Side-chain replacements in an antibody Fv against an archaeal UPF0147 family protein

Target, UPF0147 family protein: MDNTHLKEVIEFLGQLKEDPDMSKRFKEKADQIIVMLSEGSILAVEKALLVLEELNASDLSSYHRTQVWDVISMLESSKTT

Starting Fv, with the heavy chain (HC) and light chain (LC) each numbered sequentially: VH: EVQLVESGGGLVQPGGSLRLSCAASGFTVSSNFMSWVRQAPGKGLEWVSLIATRFGTAYYADSVKGRFTISRDNSKNTLYLQMNSLRAEDTAVYYCARIDPYTDVVGFDVWGQGTLVTVSS VL: DIQMTQSPSSLSASVGDRVTITCQASQDINKWLNWYQQKPGKAPKLLIYDASNLYTGVPSRFSGSGSGTDFTFTISSLQPEDIATYYCQQLTVRTATFGQGTKVEIK

Computed backbone of the complex, before any changes:
Amino acid sequence: MDNTHLKEVIEFLGQLKEDPDMSKRFKEKADQIIVMLSEGSILAVEKALLVLEELNASDLSSYHRTQVWDVISMLESSKTT
Amino acid sequence: EVQLVESGGGLVQPGGSLRLSCAASGFTVSSNFMSWVRQAPGKGLEWVSLIATRFGTAYYADSVKGRFTISRDNSKNTLYLQMNSLRAEDTAVYYCARIDPYTDVVGFDVWGQGTLVTVSS
Amino acid sequence: DIQMTQSPSSLSASVGDRVTITCQASQDINKWLNWYQQKPGKAPKLLIYDASNLYTGVPSRFSGSGSGTDFTFTISSLQPEDIATYYCQQLTVRTATFGQGTKVEIK
């Protein structure tokens, strides 16, 4: 994982948390993902992807679904490094 | 005002290569999810590939994986599809299309008019 | 892979008729289904997104409903300009899958 890419993912998640239209559940899960990615564990990206796909399937407005798609795709790019 | 224009189609032999271009105007390619969709003569629509926004992560249909490469040139605001090891079943009109992540519309809301690729010996 | 099955593959109806097309997903896709119209020789156009939302500029005679695996597209009063092939589509960041299409003609 490129640390620059990981830092950009964490920053983008932080920006999405600032959106007043995001649900409380999303903000809690985003915090969880930020912690996982900041710790840099070997499975952090895979666990974060599972949380994001769960959120994408259930709770997001259509607008915010594509923002979550951005995070997913950024994380999937990061897996190849 | 928003427009996509494909080019680069033509006649090519099986096993050959071809690069398609999709020039965008009215919006920035790198800020949108961009996709290629094809349609064989008399057949339905088939999704081919997508390139995501920020890091340009690429996704492919199984039928083209390993043979086709989606890419973009942000300085030219252009999407590409490099097609290698072409087969007869790749014969189709190729469309480019976009998804705008900044609206509540999650779908291909802008399409080009297509470019024909014919793979024939 | 998610597969999308449309019914019927073609139909013929009179101007003013109600037309119904169905689309079935091989697994639960929530409401994340789109409908497109394609006229001969032209690119597809988005009509409906997220199962039931009309895209900007689309006439109100077009509608969609459903969630999970079973979806319906309706033209409430068929017009001559509605001659086209209609496609359902599921869409994720990783893949998209179209139904095989339904050709609508005026008899």
């Amino acid at each position: 994982m490129d640390n620059t890419h990981l830092k950009e993912v964490i920053e983008f998640l932080g920006q999405l948390k600032e959106d007043p239209d995001m649900s409380k559940r999303f903000k809690e899960k985003a915090d969880q993902i930020i912690v996982m990615l900041s710790e840099g564990s070997i499975l952090a990206v895979e666990k974060a992807l599972l949380v994001l796909e769960e959120l994408n399937a259930s709770d997001l407005s259509s607008y915010h679904r594509t923002q979550v798609w951005d995070v997913i795709s950024m994380l999937e790019s990061s897996k190849t490094t | 005002e928003v427009q996509l224009v494909e080019s680069g189609g033509g006649l090519v032999q099986p096993g050959g290569s071809l690069r398609l271009s999709c020039a965008a105007s009215g919006f920035t390619v790198s800020s949108n999810f961009m996709s290629w969709v094809r349609q064989a003569p008399g057949k339905g629509l088939e999704w081919v590939s997508l390139i995501a926004t920020r890091f340009g992560t690429a996704y492919y249909a199984d039928s083209v994986k390993g043979r086709f490469t989606i890419s973009r040139d942000n300085s030219k605001n252009t999407l590409y599809l490099q097609m290698n090891s072409l087969r007869a079943e790749d014969t189709a009109v190729y469309y480019c299309a976009r998804i705008d992540p900044y609206t509540d519309v999650v779908g291909f809301d802008v399409w080009g008019q297509g470019t024909l690729v014919t793979v024939s010996s | 892979d998610i597969q999308m099955t449309q019914s019927p593959s073609s139909l013929s109806a009179s101007v003013g008729d109600r037309v119904t097309i169905t689309c079935q997903a091989s697994q639960d896709i929530n409401k994340w289904l789109n409908w497109y119209q394609q006229k001969p020789g032209k690119a597809p156009k988005l009509l409906i997104y997220d199962a039931s939302n009309l895209y900007t500029g689309v006439p109100s005679r077009f509608s969609g409903s459903g969630s999970g695996t079973d979806f319906t597209f309706t033209i409430s009063s068929l017009q001559p300009e509605d001659i086209a092939t209609y496609y359902c589509q599921q869409l994720t960041v990783r893949t998209a899958t179209f139904g095989q299409g339904t050709k609508v003609e005026i008899k």

All structures and outcomes here are computed rather than measured, with the effect of each replacement inferred from the score of a predicted interface.

(1) The variant replaces D with S at LC position 50 (CDR-L2) and L with Q at LC position 91 (CDR-L3). It is inferior by the score, and the starting design remains the incumbent. LC D50 originally hydrogen-bonds to target S62 and forms a salt bridge with target R65, while LC L91 packs against target W69. The variant yields no reliable pose. Removing a complementary charge or placing an amide against the indole could each be costly.

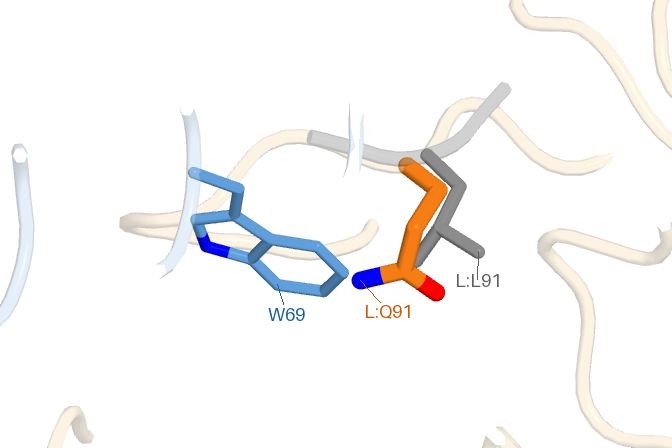
L to Q at LC position 91 beside target W69, with the old side chain gray, the new one orange and the target blue. Only one of the repeated predictions is pictured each time, with dashes for its possible hydrogen bonds; some don't hold up in repeat predictions, and the text doesn't count them.

(2) T to V at HC position 53 (CDR-H2) is predicted to weaken binding and is not kept. HC T53 both packs against target D70 and hydrogen-bonds to it. Valine has nearly the same shape but lacks the hydroxyl, which suggests that this carboxylate needs a polar partner. The variant cannot be positioned with confidence, so its contacts are unknown.

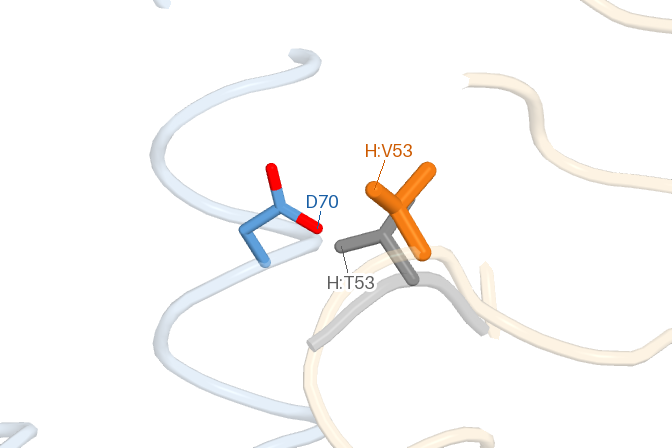
T to V at HC position 53, with target D70.

(3) D to K at HC position 100 (CDR-H3) accompanies W to Y at LC position 32 (CDR-L1). The pair is far superior by the score and becomes the incumbent. LC Y32 preserves the tryptophan's packing on target R65 and adds hydrogen bonds to the backbone of target loop residues S58 and L60. Neither residue at HC 100 makes a stable target contact, although the charge reversal could alter the loop or suit the acidic target. Elsewhere, HC R54 gains a salt bridge to target D70, and HC P101 loses its backbone hydrogen bonds. Neither replacement can be credited alone.

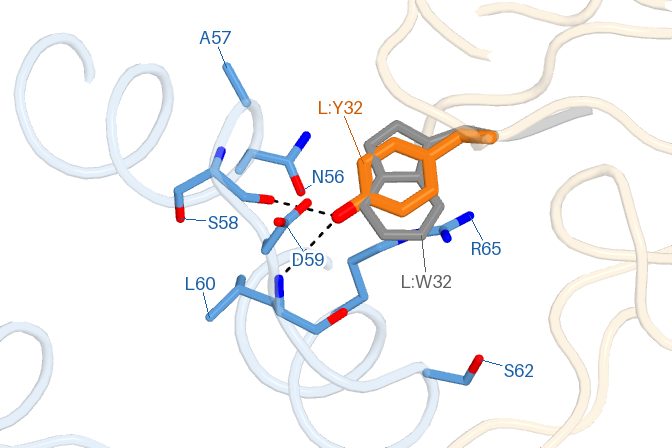
W to Y at LC position 32, with target S58, L60 and R65.

(4) Replacing Y with V at HC position 59 (CDR-H2) greatly weakens predicted binding, and the incumbent stands. HC Y59 lies against target S73 and E76 and hydrogen-bonds to the latter. Valine makes no lasting contact, and neighboring interactions rearrange. This polar stretch of helix appears to need the tyrosine's reach and terminal hydroxyl.

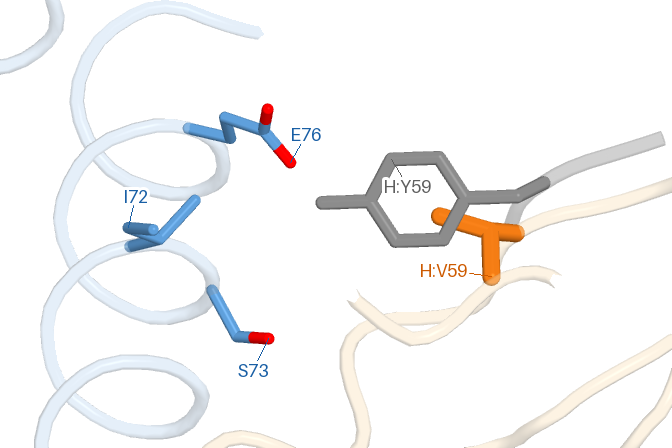
Y to V at HC position 59, with target I72, S73 and E76.

(5) F to Y at HC position 55 (CDR-H2) is combined with V to M at LC position 93 (CDR-L3). The result is inferior by the score and is set aside. HC Y55 retains packing on target H5, E8, M74 and S77 and adds a hydrogen bond to E8. LC M93 reaches beyond target W69 to I72 and S73. These added contacts do not explain the decline, though burying a hydroxyl or immobilizing a flexible methionine may carry a cost.

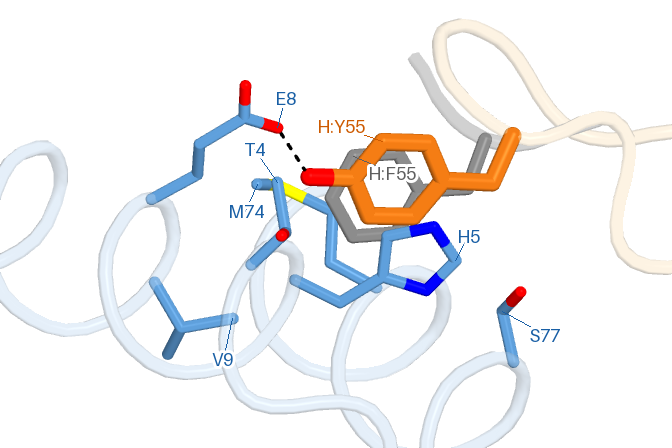
F to Y at HC position 55, with target H5, E8, M74 and S77.

(6) With F to R at HC position 33 (CDR-H1), predicted binding strengthens, and this variant becomes the incumbent. The phenylalanine packs only on target W69. Arginine keeps that contact and adds a salt bridge to target D70 and a hydrogen bond to target S73, while HC R54 gives up its own bridge to D70. A long side chain with a cationic tip plausibly suits a helix face that presents an indole, a carboxylate and a hydroxyl together.

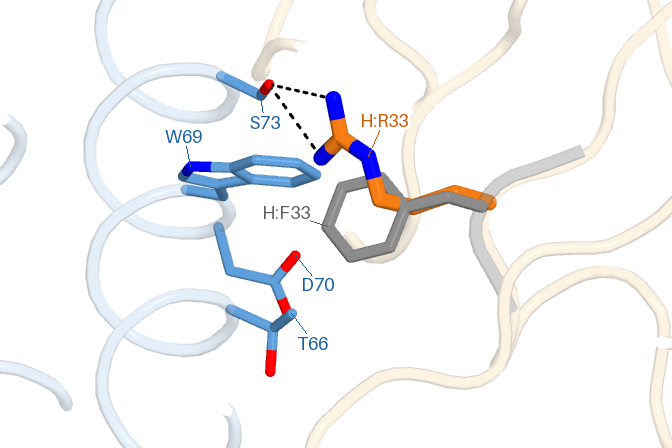
F to R at HC position 33, with target W69, D70 and S73.

(7) L to I at LC position 91 leaves the score essentially unchanged, so the incumbent keeps leucine. Both isomers pack against target W69. They offer similar nonpolar surface, and the indole seems indifferent to where this side chain branches.

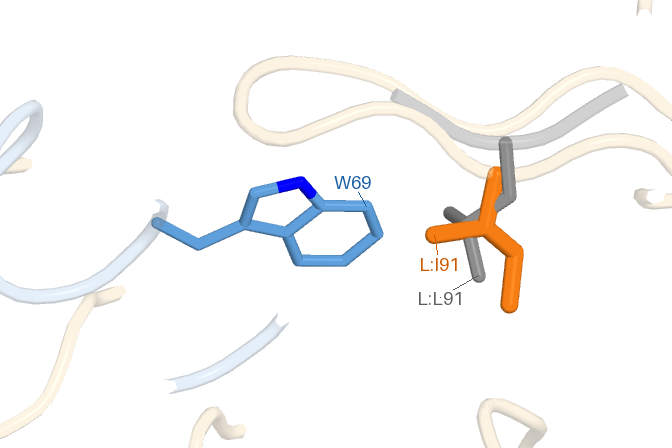
L to I at LC position 91, with target W69.

(8) The variant with V to I at LC position 93 is inferior by the score and is not adopted. Both residues pack on target W69 and I72, so the contacts offer no explanation. The extra carbon may crowd a space that valine already fills, which would also fit the methionine in variant 5.

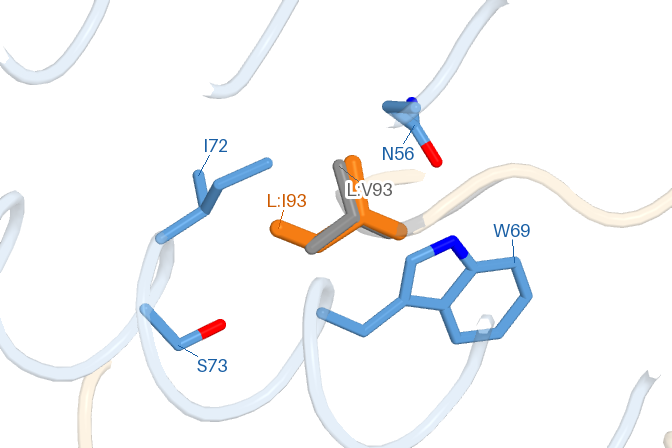
V to I at LC position 93, with target W69 and I72.

(9) Y to I at HC position 59 and V to L at HC position 106 (CDR-H3) together are predicted to weaken binding greatly, and neither is kept. HC I59 only grazes target S73, forfeiting the tyrosine's hydrogen bonds to S73 and E76. HC L106 stays on target T66 and W69 but exchanges S62 for R65. HC R33 also loses its hydrogen bond to target S73, and HC T53 leaves target D70. Variant 4 makes the missing tyrosine a likely cause, without clearing the leucine.

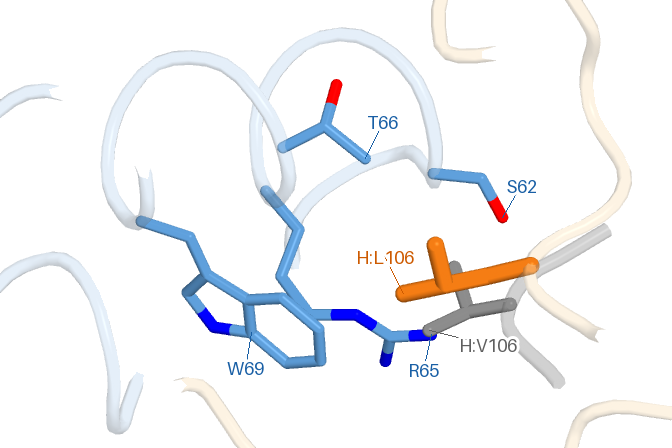
V to L at HC position 106, with target S62, R65, T66 and W69.

(10) F to W at HC position 55 is paired with T to R at LC position 92 (CDR-L3). By the score the variant is far inferior, leaving the incumbent in place. HC W55 retains target H5, E8, V9 and M74 and hydrogen-bonds to E8, but loses S77. LC T92 only brushes target W69, whereas arginine packs on target A57. The hydrogen bond from HC R33 to target S73 disappears. Either larger side chain might displace the Fv from its best fit.

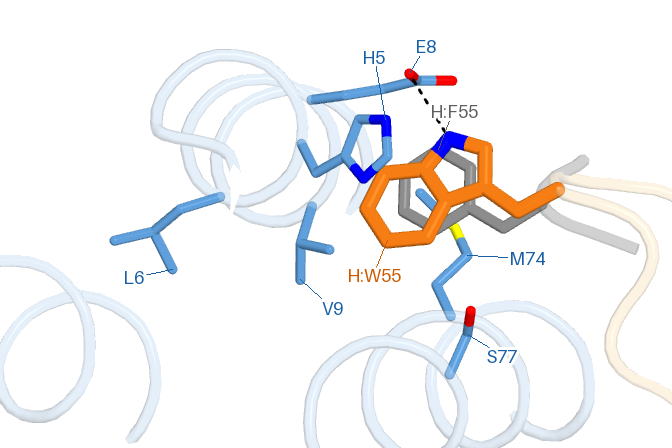
F to W at HC position 55, with target H5, E8, V9, M74 and S77.

(11) T to N at HC position 53 with T to Y at LC position 92 sharply weakens predicted binding and is discarded. HC N53 still hydrogen-bonds to target D70 but no longer packs against it. LC Y92 trades a marginal contact with target W69 for a hydrogen bond from its own backbone to target R65. Threonine's compact shape may matter at HC 53, or bulk at LC 92 may shift the pose, as is also possible in variant 10.

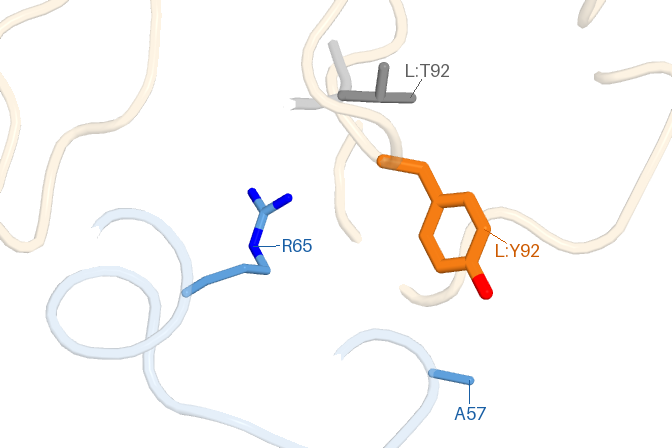
T to Y at LC position 92, with target A57 and R65 and the old binder superimposed on the new pose.

(12) F to G at HC position 55 is inferior by the score, and phenylalanine stays. Its ring spans target H5, E8, V9, M74 and S77, whereas glycine scarcely reaches M74 and S77. HC T53 also loses target D70, and HC R33 loses target S73. The ring therefore seems both to cover this helical patch and to steady the polar contacts nearby.

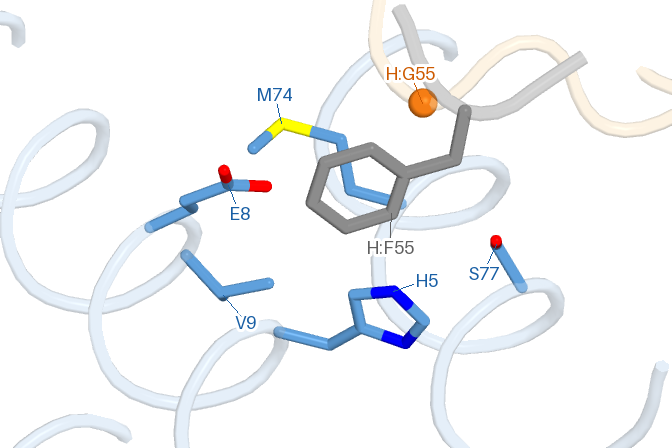
F to G at HC position 55, with target H5, E8, V9, M74 and S77.

(13) Predicted binding weakens with R to N at HC position 33, so the incumbent is retained. The short, neutral amide makes only glancing contact with target W69 and loses both the salt bridge to D70 and the hydrogen bond to S73. HC R54 resumes its bridge to target D70, apparently without compensating. Polarity alone seems insufficient without arginine's length and charge.

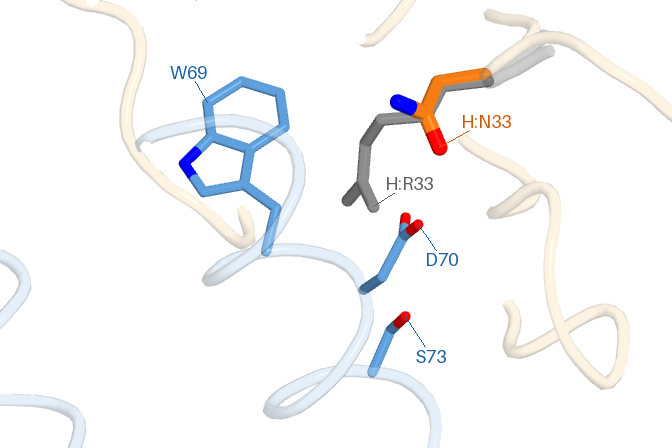
R to N at HC position 33, with target W69, D70 and S73.

(14) The variant carries F to V at HC position 55 and V to E at HC position 106. It is far inferior by the score and goes no further. HC V55 covers only target H5 and M74. HC E106 loses target S62, keeps T66 and W69, and forms a salt bridge with R65. Reduced packing at HC 55 is consistent with variant 12, and partly burying a carboxylate at HC 106 may cost more than the bridge returns.

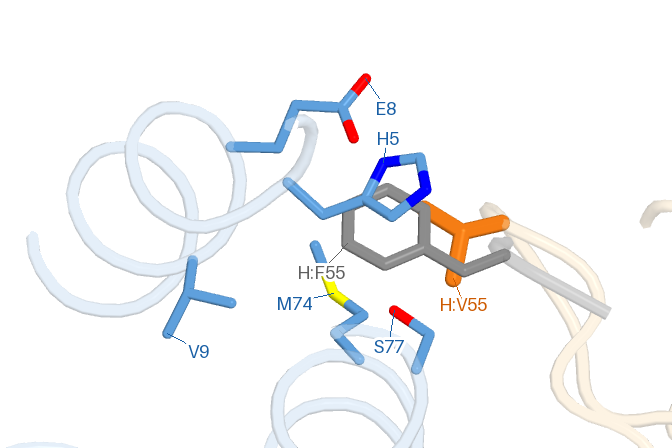
F to V at HC position 55, with target H5, E8, V9, M74 and S77.

(15) D to L at HC position 104 (CDR-H3) has no appreciable effect on predicted binding, and aspartate is retained. HC D104 hydrogen-bonds to target S62 through its backbone, while leucine only skims target S62 and Y63. Neither side chain appears to contribute much, which may explain why such different chemistry is tolerated.

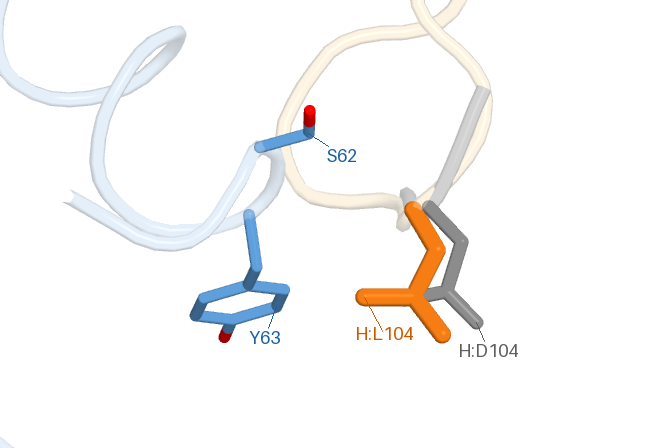
D to L at HC position 104, with target S62 and Y63.

(16) Y to P at LC position 32 is about level with the incumbent by the score and does not replace it. In this incumbent, LC Y32 simply packs on target R65. Proline keeps that contact and adds target W69, while LC D50 loses its hydrogen bond to target S62. An aromatic ring thus appears dispensable here, which cautions against attributing the gain in variant 3 to the tyrosine hydroxyl.

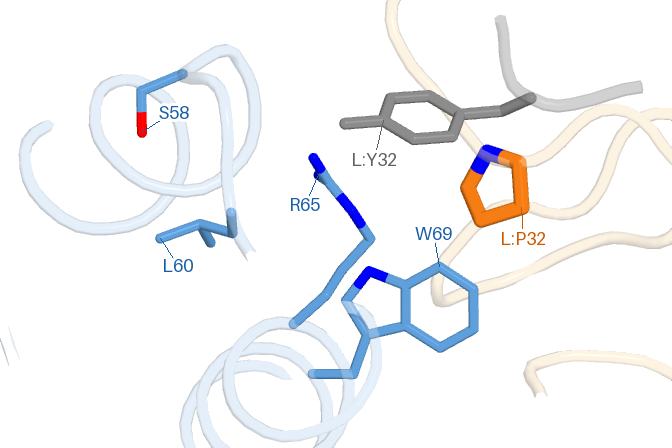
Y to P at LC position 32, with target S58, L60, R65 and W69.

(17) V to F at HC position 106 together with T to S at LC position 92 is predicted to weaken binding, and the incumbent holds. HC F106 adds target R65 to the valine's contacts with S62, T66 and W69, while LC S92 remains as peripheral as threonine. HC Y102 loses its packing on target T66, and HC T53 its packing on target D70. The ring may crowd its neighbors, although its effect is not isolated.

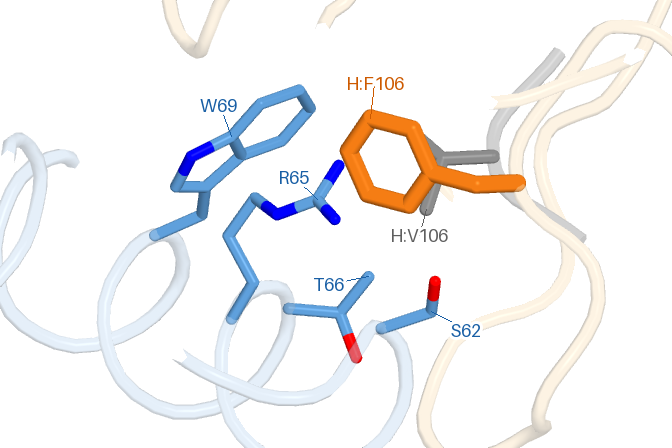
V to F at HC position 106, with target S62, R65, T66 and W69.

(18) R to I at HC position 33 is combined with Y to F at LC position 32. The variant is inferior by the score and is dropped. HC I33 packs on target W69 but cannot supply the polar bonds to D70 and S73. LC F32 rests on target R65 as tyrosine does. Since LC 32 tolerates proline and HC 33 fares worse with either phenylalanine or asparagine, loss of the arginine is the likelier cause.

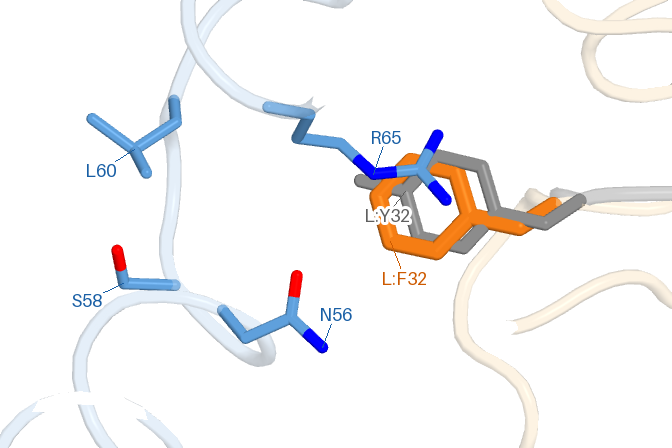
Y to F at LC position 32, with target S58, L60 and R65.

The best design overall is variant 6, which carries F to R at HC position 33, D to K at HC position 100 and W to Y at LC position 32. It is far superior to the starting design by the score, and its interface is predicted with confidence.

Final Fv: VH: EVQLVESGGGLVQPGGSLRLSCAASGFTVSSNRMSWVRQAPGKGLEWVSLIATRFGTAYYADSVKGRFTISRDNSKNTLYLQMNSLRAEDTAVYYCARIKPYTDVVGFDVWGQGTLVTVSS VL: DIQMTQSPSSLSASVGDRVTITCQASQDINKYLNWYQQKPGKAPKLLIYDASNLYTGVPSRFSGSGSGTDFTFTISSLQPEDIATYYCQQLTVRTATFGQGTKVEIK

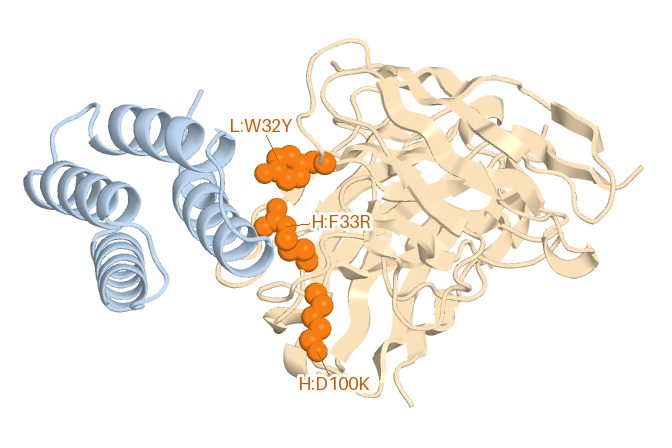
The final complex, with the target pale blue, the binder pale orange and the side chains that differ from the start as orange spheres.

The predictions favor a binder that combines snug packing around target W69 with polar partners for D70, S73 and E76 along the same helix. The clearest preferences are for a long cation (R) at HC 33, a compact hydroxyl (T) at HC 53, a far-reaching hydroxyl (Y) at HC 59, and a plain aromatic ring (F) at HC 55 over target H5, E8, V9, M74 and S77. Around the indole, they favor modest aliphatic residues: L or I at LC 91, V at LC 93 and, less certainly, V at HC 106. HC Y102, lying along target Y63, T66, Q67 and D70, and LC R94, bridging target E53 and E76, complete the main contacts but are untested. HC K100 and LC Y32 are favored as a pair, although LC 32 tolerates proline, much as HC 104 tolerates leucine.

The predictions disfavor short, neutral or nonpolar residues at HC 33, aliphatic residues at HC 53 or 59, loss of the ring at HC 55, and enlargement at LC 93. Larger residues at HC 55, HC 106 and LC 92 also fare poorly, though only in paired replacements. An added hydrogen bond or salt bridge does not by itself strengthen predicted binding, and it appears most useful where the existing packing is preserved.